The target is an RNA polymerase sigma-70 factor of Bacteroides expansion family 1, from Prevotellaceae.

Target sequence: MNTSFKQLYLQYYAPAKRFATLYVKRSDVAEDIVQDVFLKIYELQKNTSQCNFPMAYIMTSVKHGCISFLRGELLLTQFEGTYSEVERSEMQWMCHQLETWDLTTSLNEDAFSEIYKAIDALPTQCREIFIRSKIEGKKHAEIAQELNISINTIESQMSIAYRKLRKSLEHFLFLLLLFLP

Starting minibinder sequence: MDKELQKLYKKARPRVGPDIQMYSPDDDDGKKALKKLLKKLKKIYKIAKEKYGEDNKFTLRVKFRIELVESFIN

Predicted complex (target, then binder):
Amino acid sequence: MNTSFKQLYLQYYAPAKRFATLYVKRSDVAEDIVQDVFLKIYELQKNTSQCNFPMAYIMTSVKHGCISFLRGELLLTQFEGTYSEVERSEMQWMCHQLETWDLTTSLNEDAFSEIYKAIDALPTQCREIFIRSKIEGKKHAEIAQELNISINTIESQMSIAYRKLRKSLEHFLFLLLLFLP
Amino acid sequence: MDKELQKLYKKARPRVGPDIQMYSPDDDDGKKALKKLLKKLKKIYKIAKEKYGEDNKFTLRVKFRIELVESFIN
Repeated sequence: MNTSFKQLYLQYYAPAKRFATLYVKRSDVAEDIVQDVFLKIYELQKNTSQCNFPMAYIMTSVKHGCISFLRGELLLTQFEGTYSEVERSEMQWMCHQLETWDLTTSLNEDAFSEIYKAIDALPTQCREIFIRSKIEGKKHAEIAQELNISINTIESQMSIAYRKLRKSLEHFLFLLLLFLP
Repeated sequence: MDKELQKLYKKARPRVGPDIQMYSPDDDDGKKALKKLLKKLKKIYKIAKEKYGEDNKFTLRVKFRIELVESFIN
């Protein structure tokens, strides 16, 4: 497994999983979808010497995996009644959103790379708080305890982080929305 | 999927946060955690290969995770 593939995996795995989780709601399903995408890329690199896999390819593949899962669950509940009417309506809406958003995925190949670079460029305290809050999903009270700082400090550092990220990522702002409440 | 295999695979997933980014291979604790994960994945792979065959989608997924973890441990 070459260095180029490992860098691609480290760069895009977490954002891809976060994206998938927003739609499939189950962490285990999201993990499987994302791993299957990277397995496909790994096999293509190994068999064809193709090494140029843009962010749009990765995210389109993840999107298709999410759609496939949701369609499968909707079909299954039609015969088994596994989900409530509200849950079925939410899945239908999520599937429609994914299908409709195909036009927005063609904008930039390196958007997730730029997001990671911008996060890594944050001041150390900003970065540690932002990662725990938005990547790891921890509550501010938990972060305050872990870092031995006040909740007011967390809120001010999050404000600083958003301001710096908004400035750094002005052309990729739509992807930053995947991390916002 | 087999209930025993489901239980084993659930224990091989990270409980919180991203996979390899949660366990740094440059850190002694991270390396130890990755070696624990690798041992679990190899057990799952042996069972999956025996029950479903080498070309089964789940078996290939587990094999890929083994290869990925091994590449970061060196």

All structures and changes in binding described here are computed predictions, not measurements.

Round 1 makes the mutation F72L in the binder's third helix, and it is predicted to impair binding relative to the starting design. Phe72 lies against the target's Lys6 and Leu10, whereas the smaller leucine reaches only Leu10. The binder also shifts, and its Arg61 loses a salt bridge to the target's Asp32, so the cost may extend beyond the mutated site.

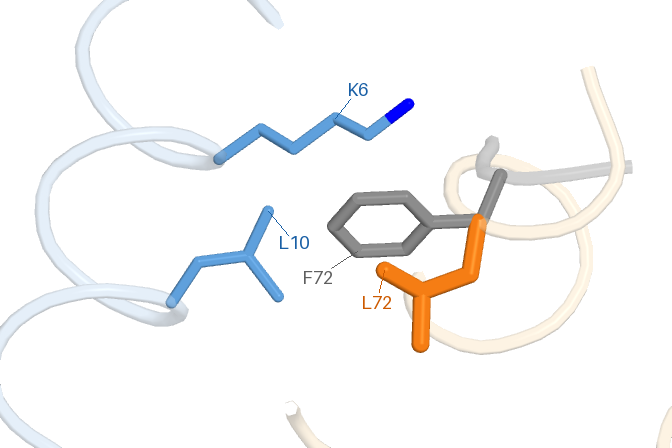
F72L beside the target's Lys6 and Leu10, with the old side chain in gray, the new one in orange and target residues in blue. In every panel, a dashed line is a polar contact in that particular model; the text goes by what most predictions agree on, which may be fewer bonds.

Round 2 tries R61K/F64I, both in helix 3, and predicted affinity decreases sharply. In the starting design, Arg61 forms salt bridges with the target's Asp32 and Asp36, while Phe64 nestles among its Met1, Phe5, Phe38, Leu39 and Tyr42. Although the mutations preserve charge and hydrophobicity, the variant cannot be placed reliably on the target. Either change, or both, could be responsible.

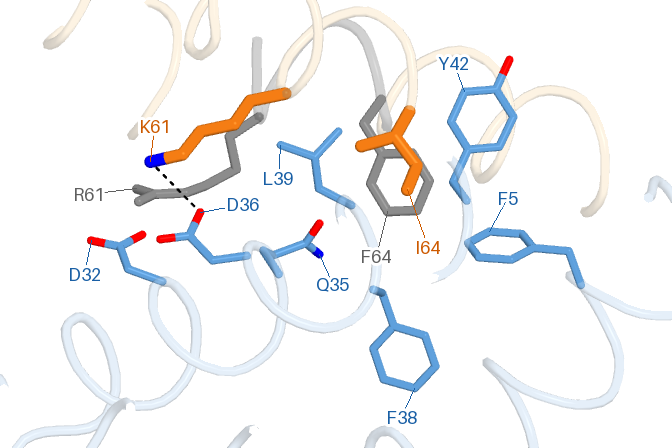
R61K/F64I with the target's Phe5, Asp32, Gln35, Asp36, Phe38, Leu39 and Tyr42.

With F72H in round 3, the modelled interaction gets weaker. Histidine keeps a ring but is smaller and more polar than phenylalanine, and it only grazes the target's Lys6 and leaves Leu10. New contacts from the binder's Arg13 to the target's Glu31, and from the binder's Gln21 to Leu10, apparently do not compensate.

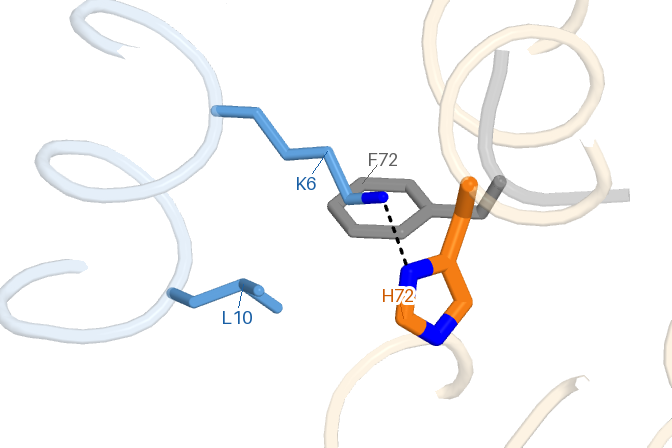
F72H next to the target's Lys6 and Leu10.

Round 4 introduces S71T in helix 3, which is predicted to destabilize the complex. Ser71 touches the target's Met1 and makes a backbone hydrogen bond with its Lys6. Threonine rests against both residues but lacks that bond, perhaps because its extra methyl group disturbs the close approach.

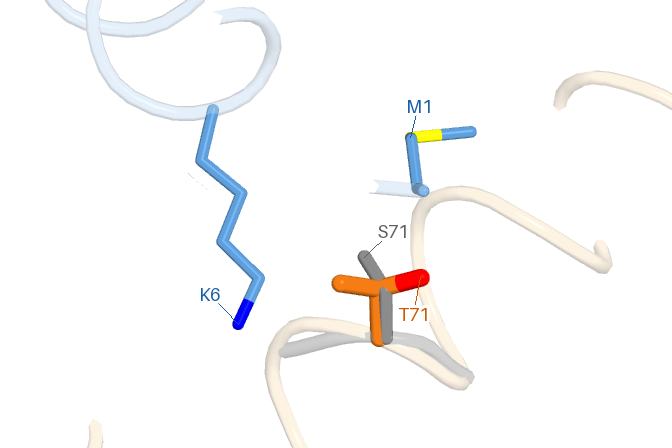
S71T with Met1 and Lys6 of the target.

The Q21E/F64I variant of round 5 is predicted to bind far more weakly. Gln21, in helix 1, hydrogen-bonds to the backbone of the target's Leu10, and a glutamate side chain could not act as the donor in such a bond. Isoleucine again takes the Phe64 ring out of its hydrophobic pocket. No dependable bound arrangement emerges, and the two effects cannot be separated.

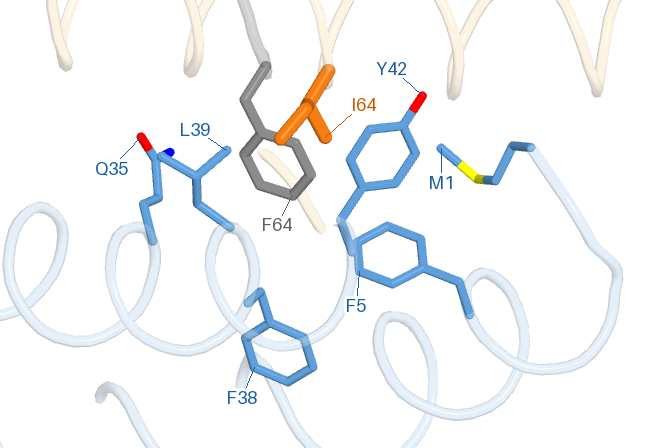
F64I among the target's Met1, Phe5, Gln35, Phe38, Leu39 and Tyr42.

Round 6 tests F64L alone, and it is predicted to impair binding severely. The binder no longer has a well-defined position on the target. Since leucine is also hydrophobic, the pocket lined by the target's Phe5, Phe38 and Tyr42 probably needs the size and flat face of an aromatic ring.

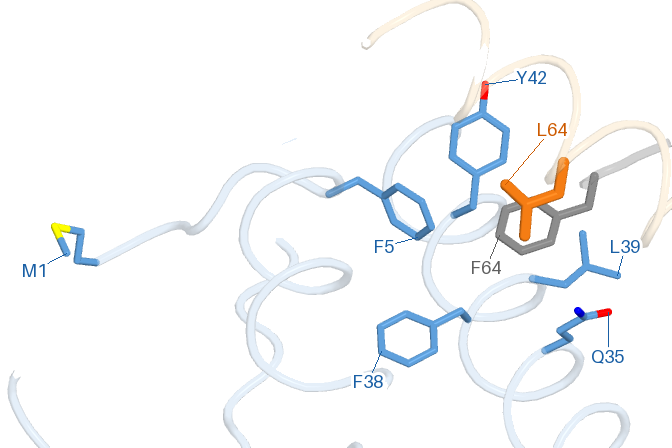
F64L surrounded by the target's Met1, Phe5, Gln35, Phe38, Leu39 and Tyr42.

In round 7, R61A/F72M makes the modelled interaction much weaker. Alanine cannot form the salt bridges of Arg61, and methionine puts a flexible chain where a ring covered the target's Lys6 and Leu10. The resulting complex is too uncertain to show new contacts or to apportion the loss.

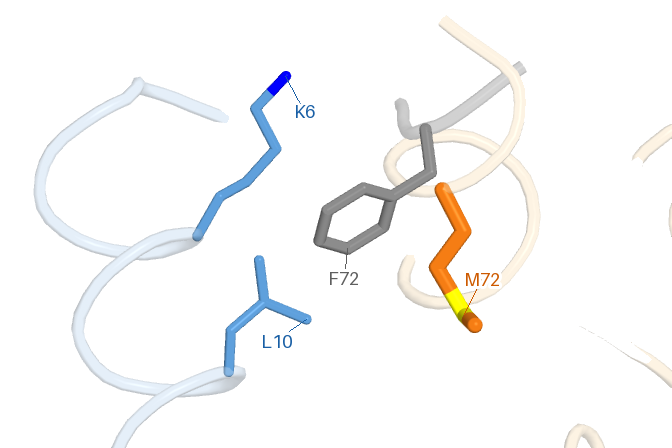
F72M near the target's Lys6 and Leu10, with the variant superimposed on the earlier design's pose.

Round 8 combines R61H/F64M and is predicted to destabilize the complex greatly. Histidine is shorter than arginine and mostly uncharged, so it is probably a poor partner for the target's Asp32 and Asp36, while methionine offers the pocket no ring. These remain inferences, as no trustworthy binding mode is found.

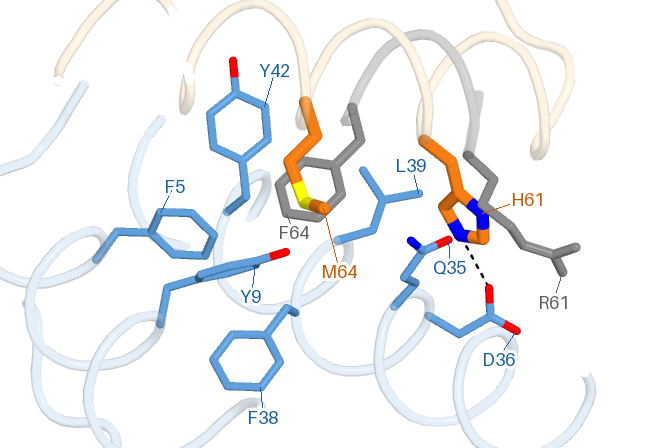
R61H/F64M with the target's Phe5, Tyr9, Gln35, Asp36, Phe38, Leu39 and Tyr42.

Round 9 makes the single mutation R61Y, and predicted affinity decreases steeply. Tyrosine supplies bulk but no positive charge for the target's aspartates, and the binder's placement becomes uncertain. Replacing Arg61 is thus enough to upset the modelled complex even with Phe64 intact.

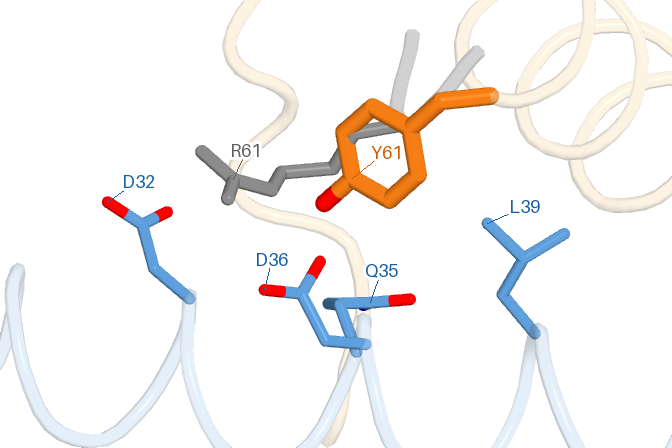
R61Y beside the target's Asp32, Gln35, Asp36 and Leu39.

F72D, in round 10, is predicted to impair binding. Aspartate forms a salt bridge with the target's Lys6, the binder shifts, and its Ser71 gains a hydrogen bond to the same lysine. These polar contacts seem to be worth less than the nonpolar contact that phenylalanine made with Lys6 and Leu10.

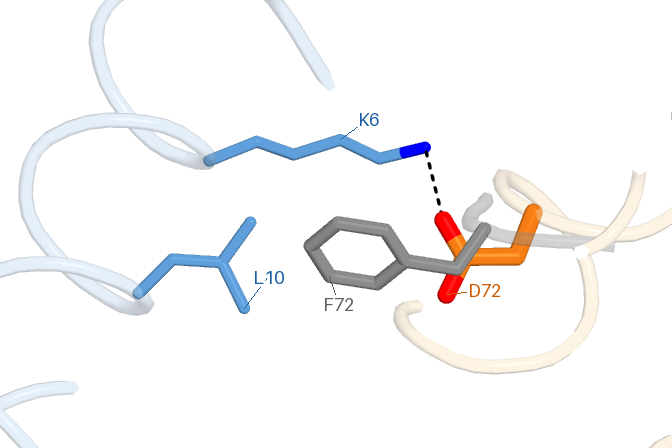
F72D with Lys6 and Leu10 of the target.

Round 11 tries F72W, and this variant is predicted to bind more weakly. Tryptophan meets the target's Lys6 and Leu10 just as phenylalanine does, so the contacts do not explain the loss. Taken with leucine, histidine and aspartate, it suggests a site suited to the particular size and nonpolar character of phenylalanine.

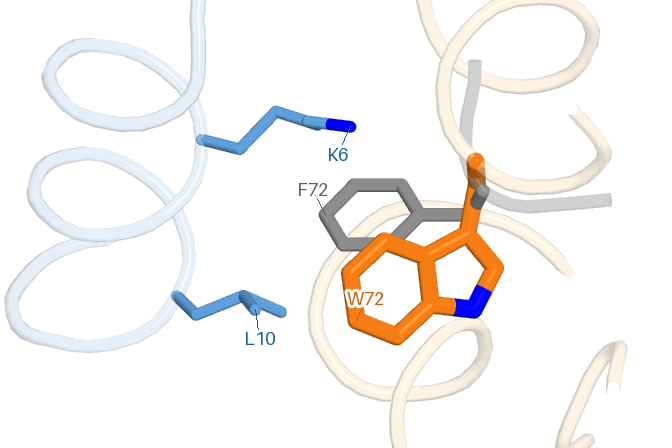
F72W alongside the target's Lys6 and Leu10.

Round 12 places R65F in helix 3, and it is predicted to improve binding over the starting design. Both side chains lie against the target's Gln35, so the contact changes are elsewhere. The binder's Ile20 and Gln21 gain contacts with the target's Tyr9 and Tyr13, respectively. The binder's Arg13 moves its packing from the target's Asp28 to Asp32, which the binder's Arg61 releases. Phenylalanine may let helix 1 settle more favorably. R65F is carried forward in the best design so far.

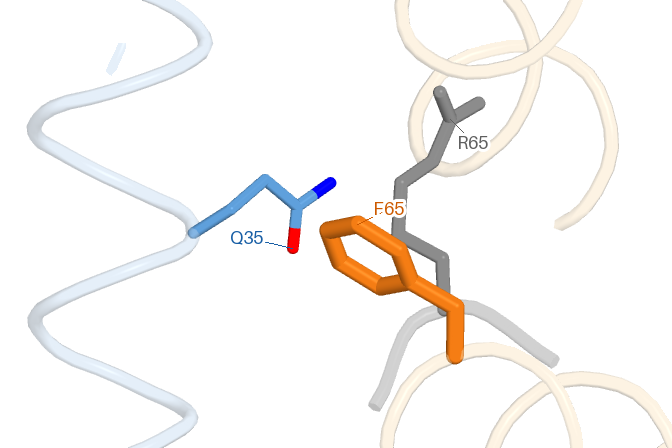
R65F next to the target's Gln35.

Round 13 adds G17Y/Q21R in helix 1, and predicted affinity increases. Gly17 only skimmed the target, whereas tyrosine fills the space against the target's Tyr9, Tyr13 and Ala14. Arg21 gives up glutamine's hydrogen bond to the target's Leu10 backbone and its contact with Tyr13, and just brushes Leu10. Elsewhere, the binder's own Tyr9 gains a hydrogen bond to the target's Asp32 and its Arg13 a salt bridge to Glu31, while its Pro18 and Ile20 lose their contacts with the target's tyrosines. The new ring is a plausible contributor, but neither mutation is tested alone. Both join R65F in the best design so far.

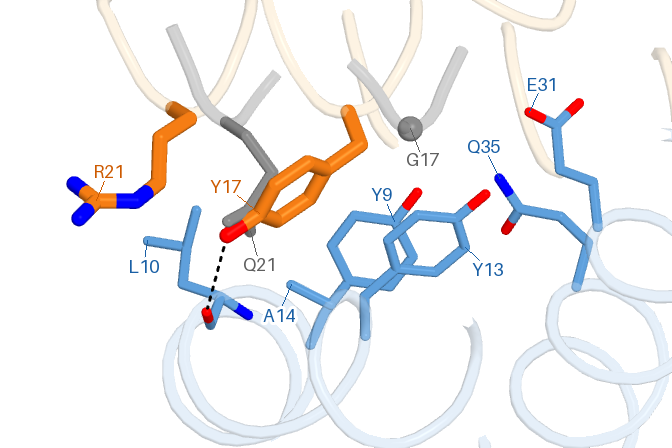
G17Y/Q21R with the target's Tyr9, Leu10, Tyr13, Ala14, Glu31 and Gln35.

In round 14, Y17L/P25D is predicted to destabilize that complex greatly. Leucine removes the ring that lay against the target's Tyr9, Tyr13 and Ala14, and the variant has no reliable docked position. The binder's Pro25 sits in a loop with no lasting target contact, but replacing it could alter the loop's shape, so the loss cannot be assigned to position 17 alone.

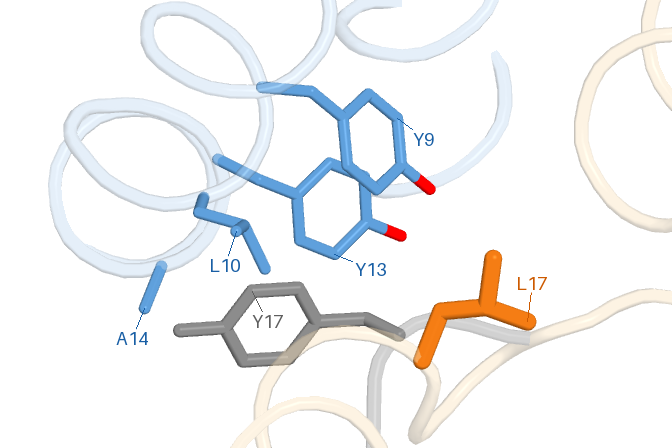
Y17L beside the target's Tyr9, Leu10, Tyr13 and Ala14.

With R21M in round 15, the modelled interaction gets much weaker. Methionine sits against the target's Leu10, which Arg21 hardly reached, so the direct contacts do not account for the result. A polar side chain may suit this position for reasons other than packing.

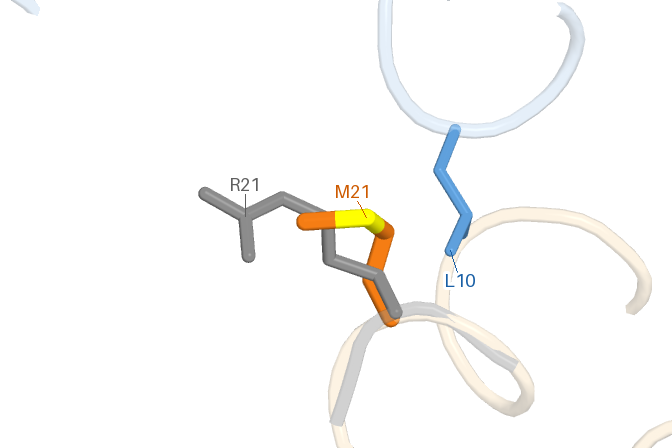
R21M near Leu10 of the target.

Round 16 brings L60R/F65A into helix 3, and the pair is predicted to stabilize the complex. Leu60 made only glancing contact with the target's Leu39, whereas arginine reaches the target's Glu43 to form a salt bridge. Ala65 retains little of phenylalanine's contact with the target's Gln35, and the binder's Tyr9 moves its hydrogen bond from Asp32 to that glutamine. The binder's Lys10 gains salt bridges with the target's Asp28 and Asp32, while the binder's Arg61 loses contact with Asp32, a pairing that comes and goes between designs. Broader charge pairing may explain the gain, though the mutations' shares are unknown. Both enter the best design so far, with alanine replacing the earlier Phe65.

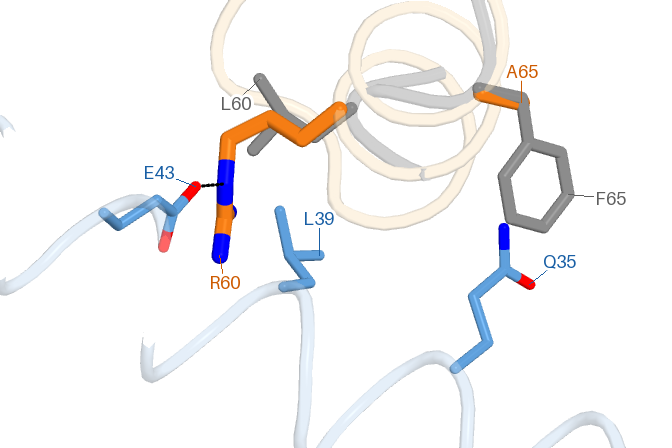
L60R/F65A with the target's Gln35, Leu39 and Glu43.

The R61G/F72Y variant of round 17 is predicted to bind far more weakly than the best design so far. Glycine removes the side chain that lay along the target's Gln35 and paired with its Asp36, and it may also loosen helix 3. Tyrosine adds a hydroxyl to the ring facing the target's Lys6 and Leu10. No credible bound structure results, and both positions have already been sensitive to single mutations.

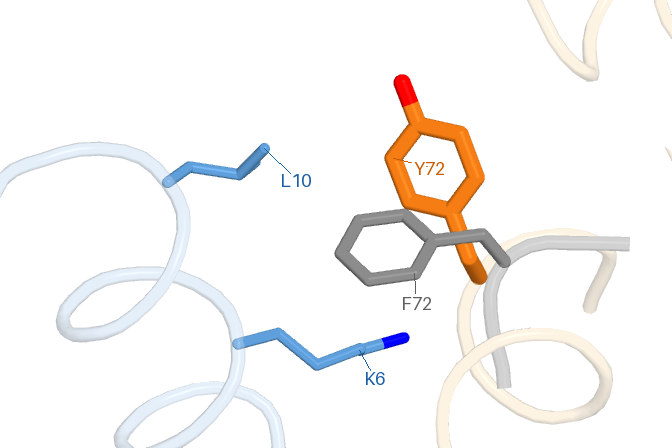
F72Y by the target's Lys6 and Leu10, with the variant overlaid on the earlier design's pose.

Round 18 reverses a charge in helix 3 with E67R, and predicted affinity decreases sharply. Glu67 hydrogen-bonds to the target's Tyr42, whereas arginine makes only marginal contact with that residue and Met1. The binder's Tyr17 also leaves the target's Tyr9 and Tyr13, which meet the binder's Val16 instead, and the binder's Arg13 replaces Arg61 against the target's Gln35. The lost hydrogen bond may have helped hold the wider interface in register.

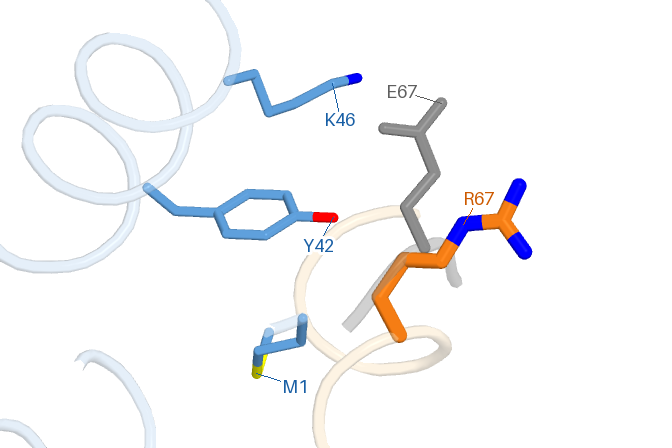
E67R with the target's Met1, Tyr42 and Lys46.

The best design overall is that of round 16, which carries G17Y/Q21R/L60R/R65A relative to the start. It is predicted to bind far more tightly than the starting design, and its interface is modelled with confidence.

Final sequence: MDKELQKLYKKARPRVYPDIRMYSPDDDDGKKALKKLLKKLKKIYKIAKEKYGEDNKFTRRVKFAIELVESFIN

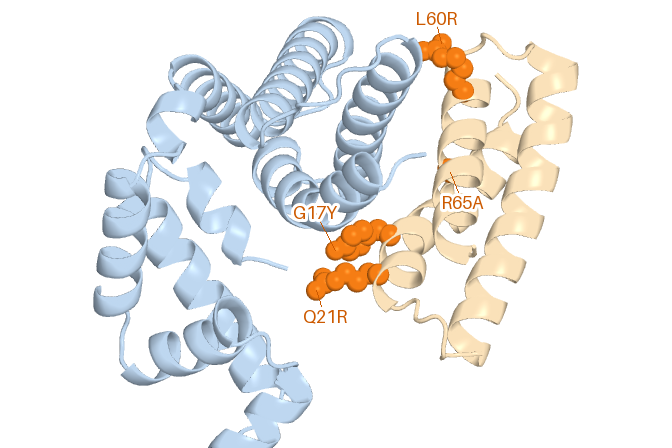
The whole final complex, with the target in pale blue, the binder in pale orange and the side chains that differ from the start as orange spheres.

The predictions favor a binder that sets aromatic rings against this target's nonpolar surfaces. Phenylalanine at position 64 fills the pocket around the target's Phe5, Phe38, Leu39 and Tyr42, and phenylalanine at 72 covers its Lys6 and Leu10. Between them, the binder's Leu68, never varied, contacts the target's Met1 and Tyr9. Tyrosine at 17, favored together with arginine at 21, extends the interface over the target's Tyr9, Leu10, Tyr13 and Ala14.

Along the target's acidic helix, the predictions favor long, positively charged side chains: the binder's Arg61 for Asp36, Arg60 for Glu43, and Lys10 and Arg13 for the cluster of Asp28, Glu31 and Asp32. They also favor keeping the hydrogen bonds from the binder's Glu67 to the target's Tyr42 and from its Ser71 to Lys6. Position 65 is more permissive, accepting phenylalanine or, alongside Arg60, alanine. The changes to avoid, on these predictions, are aliphatic residues at 64, replacements for Arg61 or Phe72, threonine at 71, arginine at 67 and methionine at 21, even where a mutation looks conservative or adds a contact.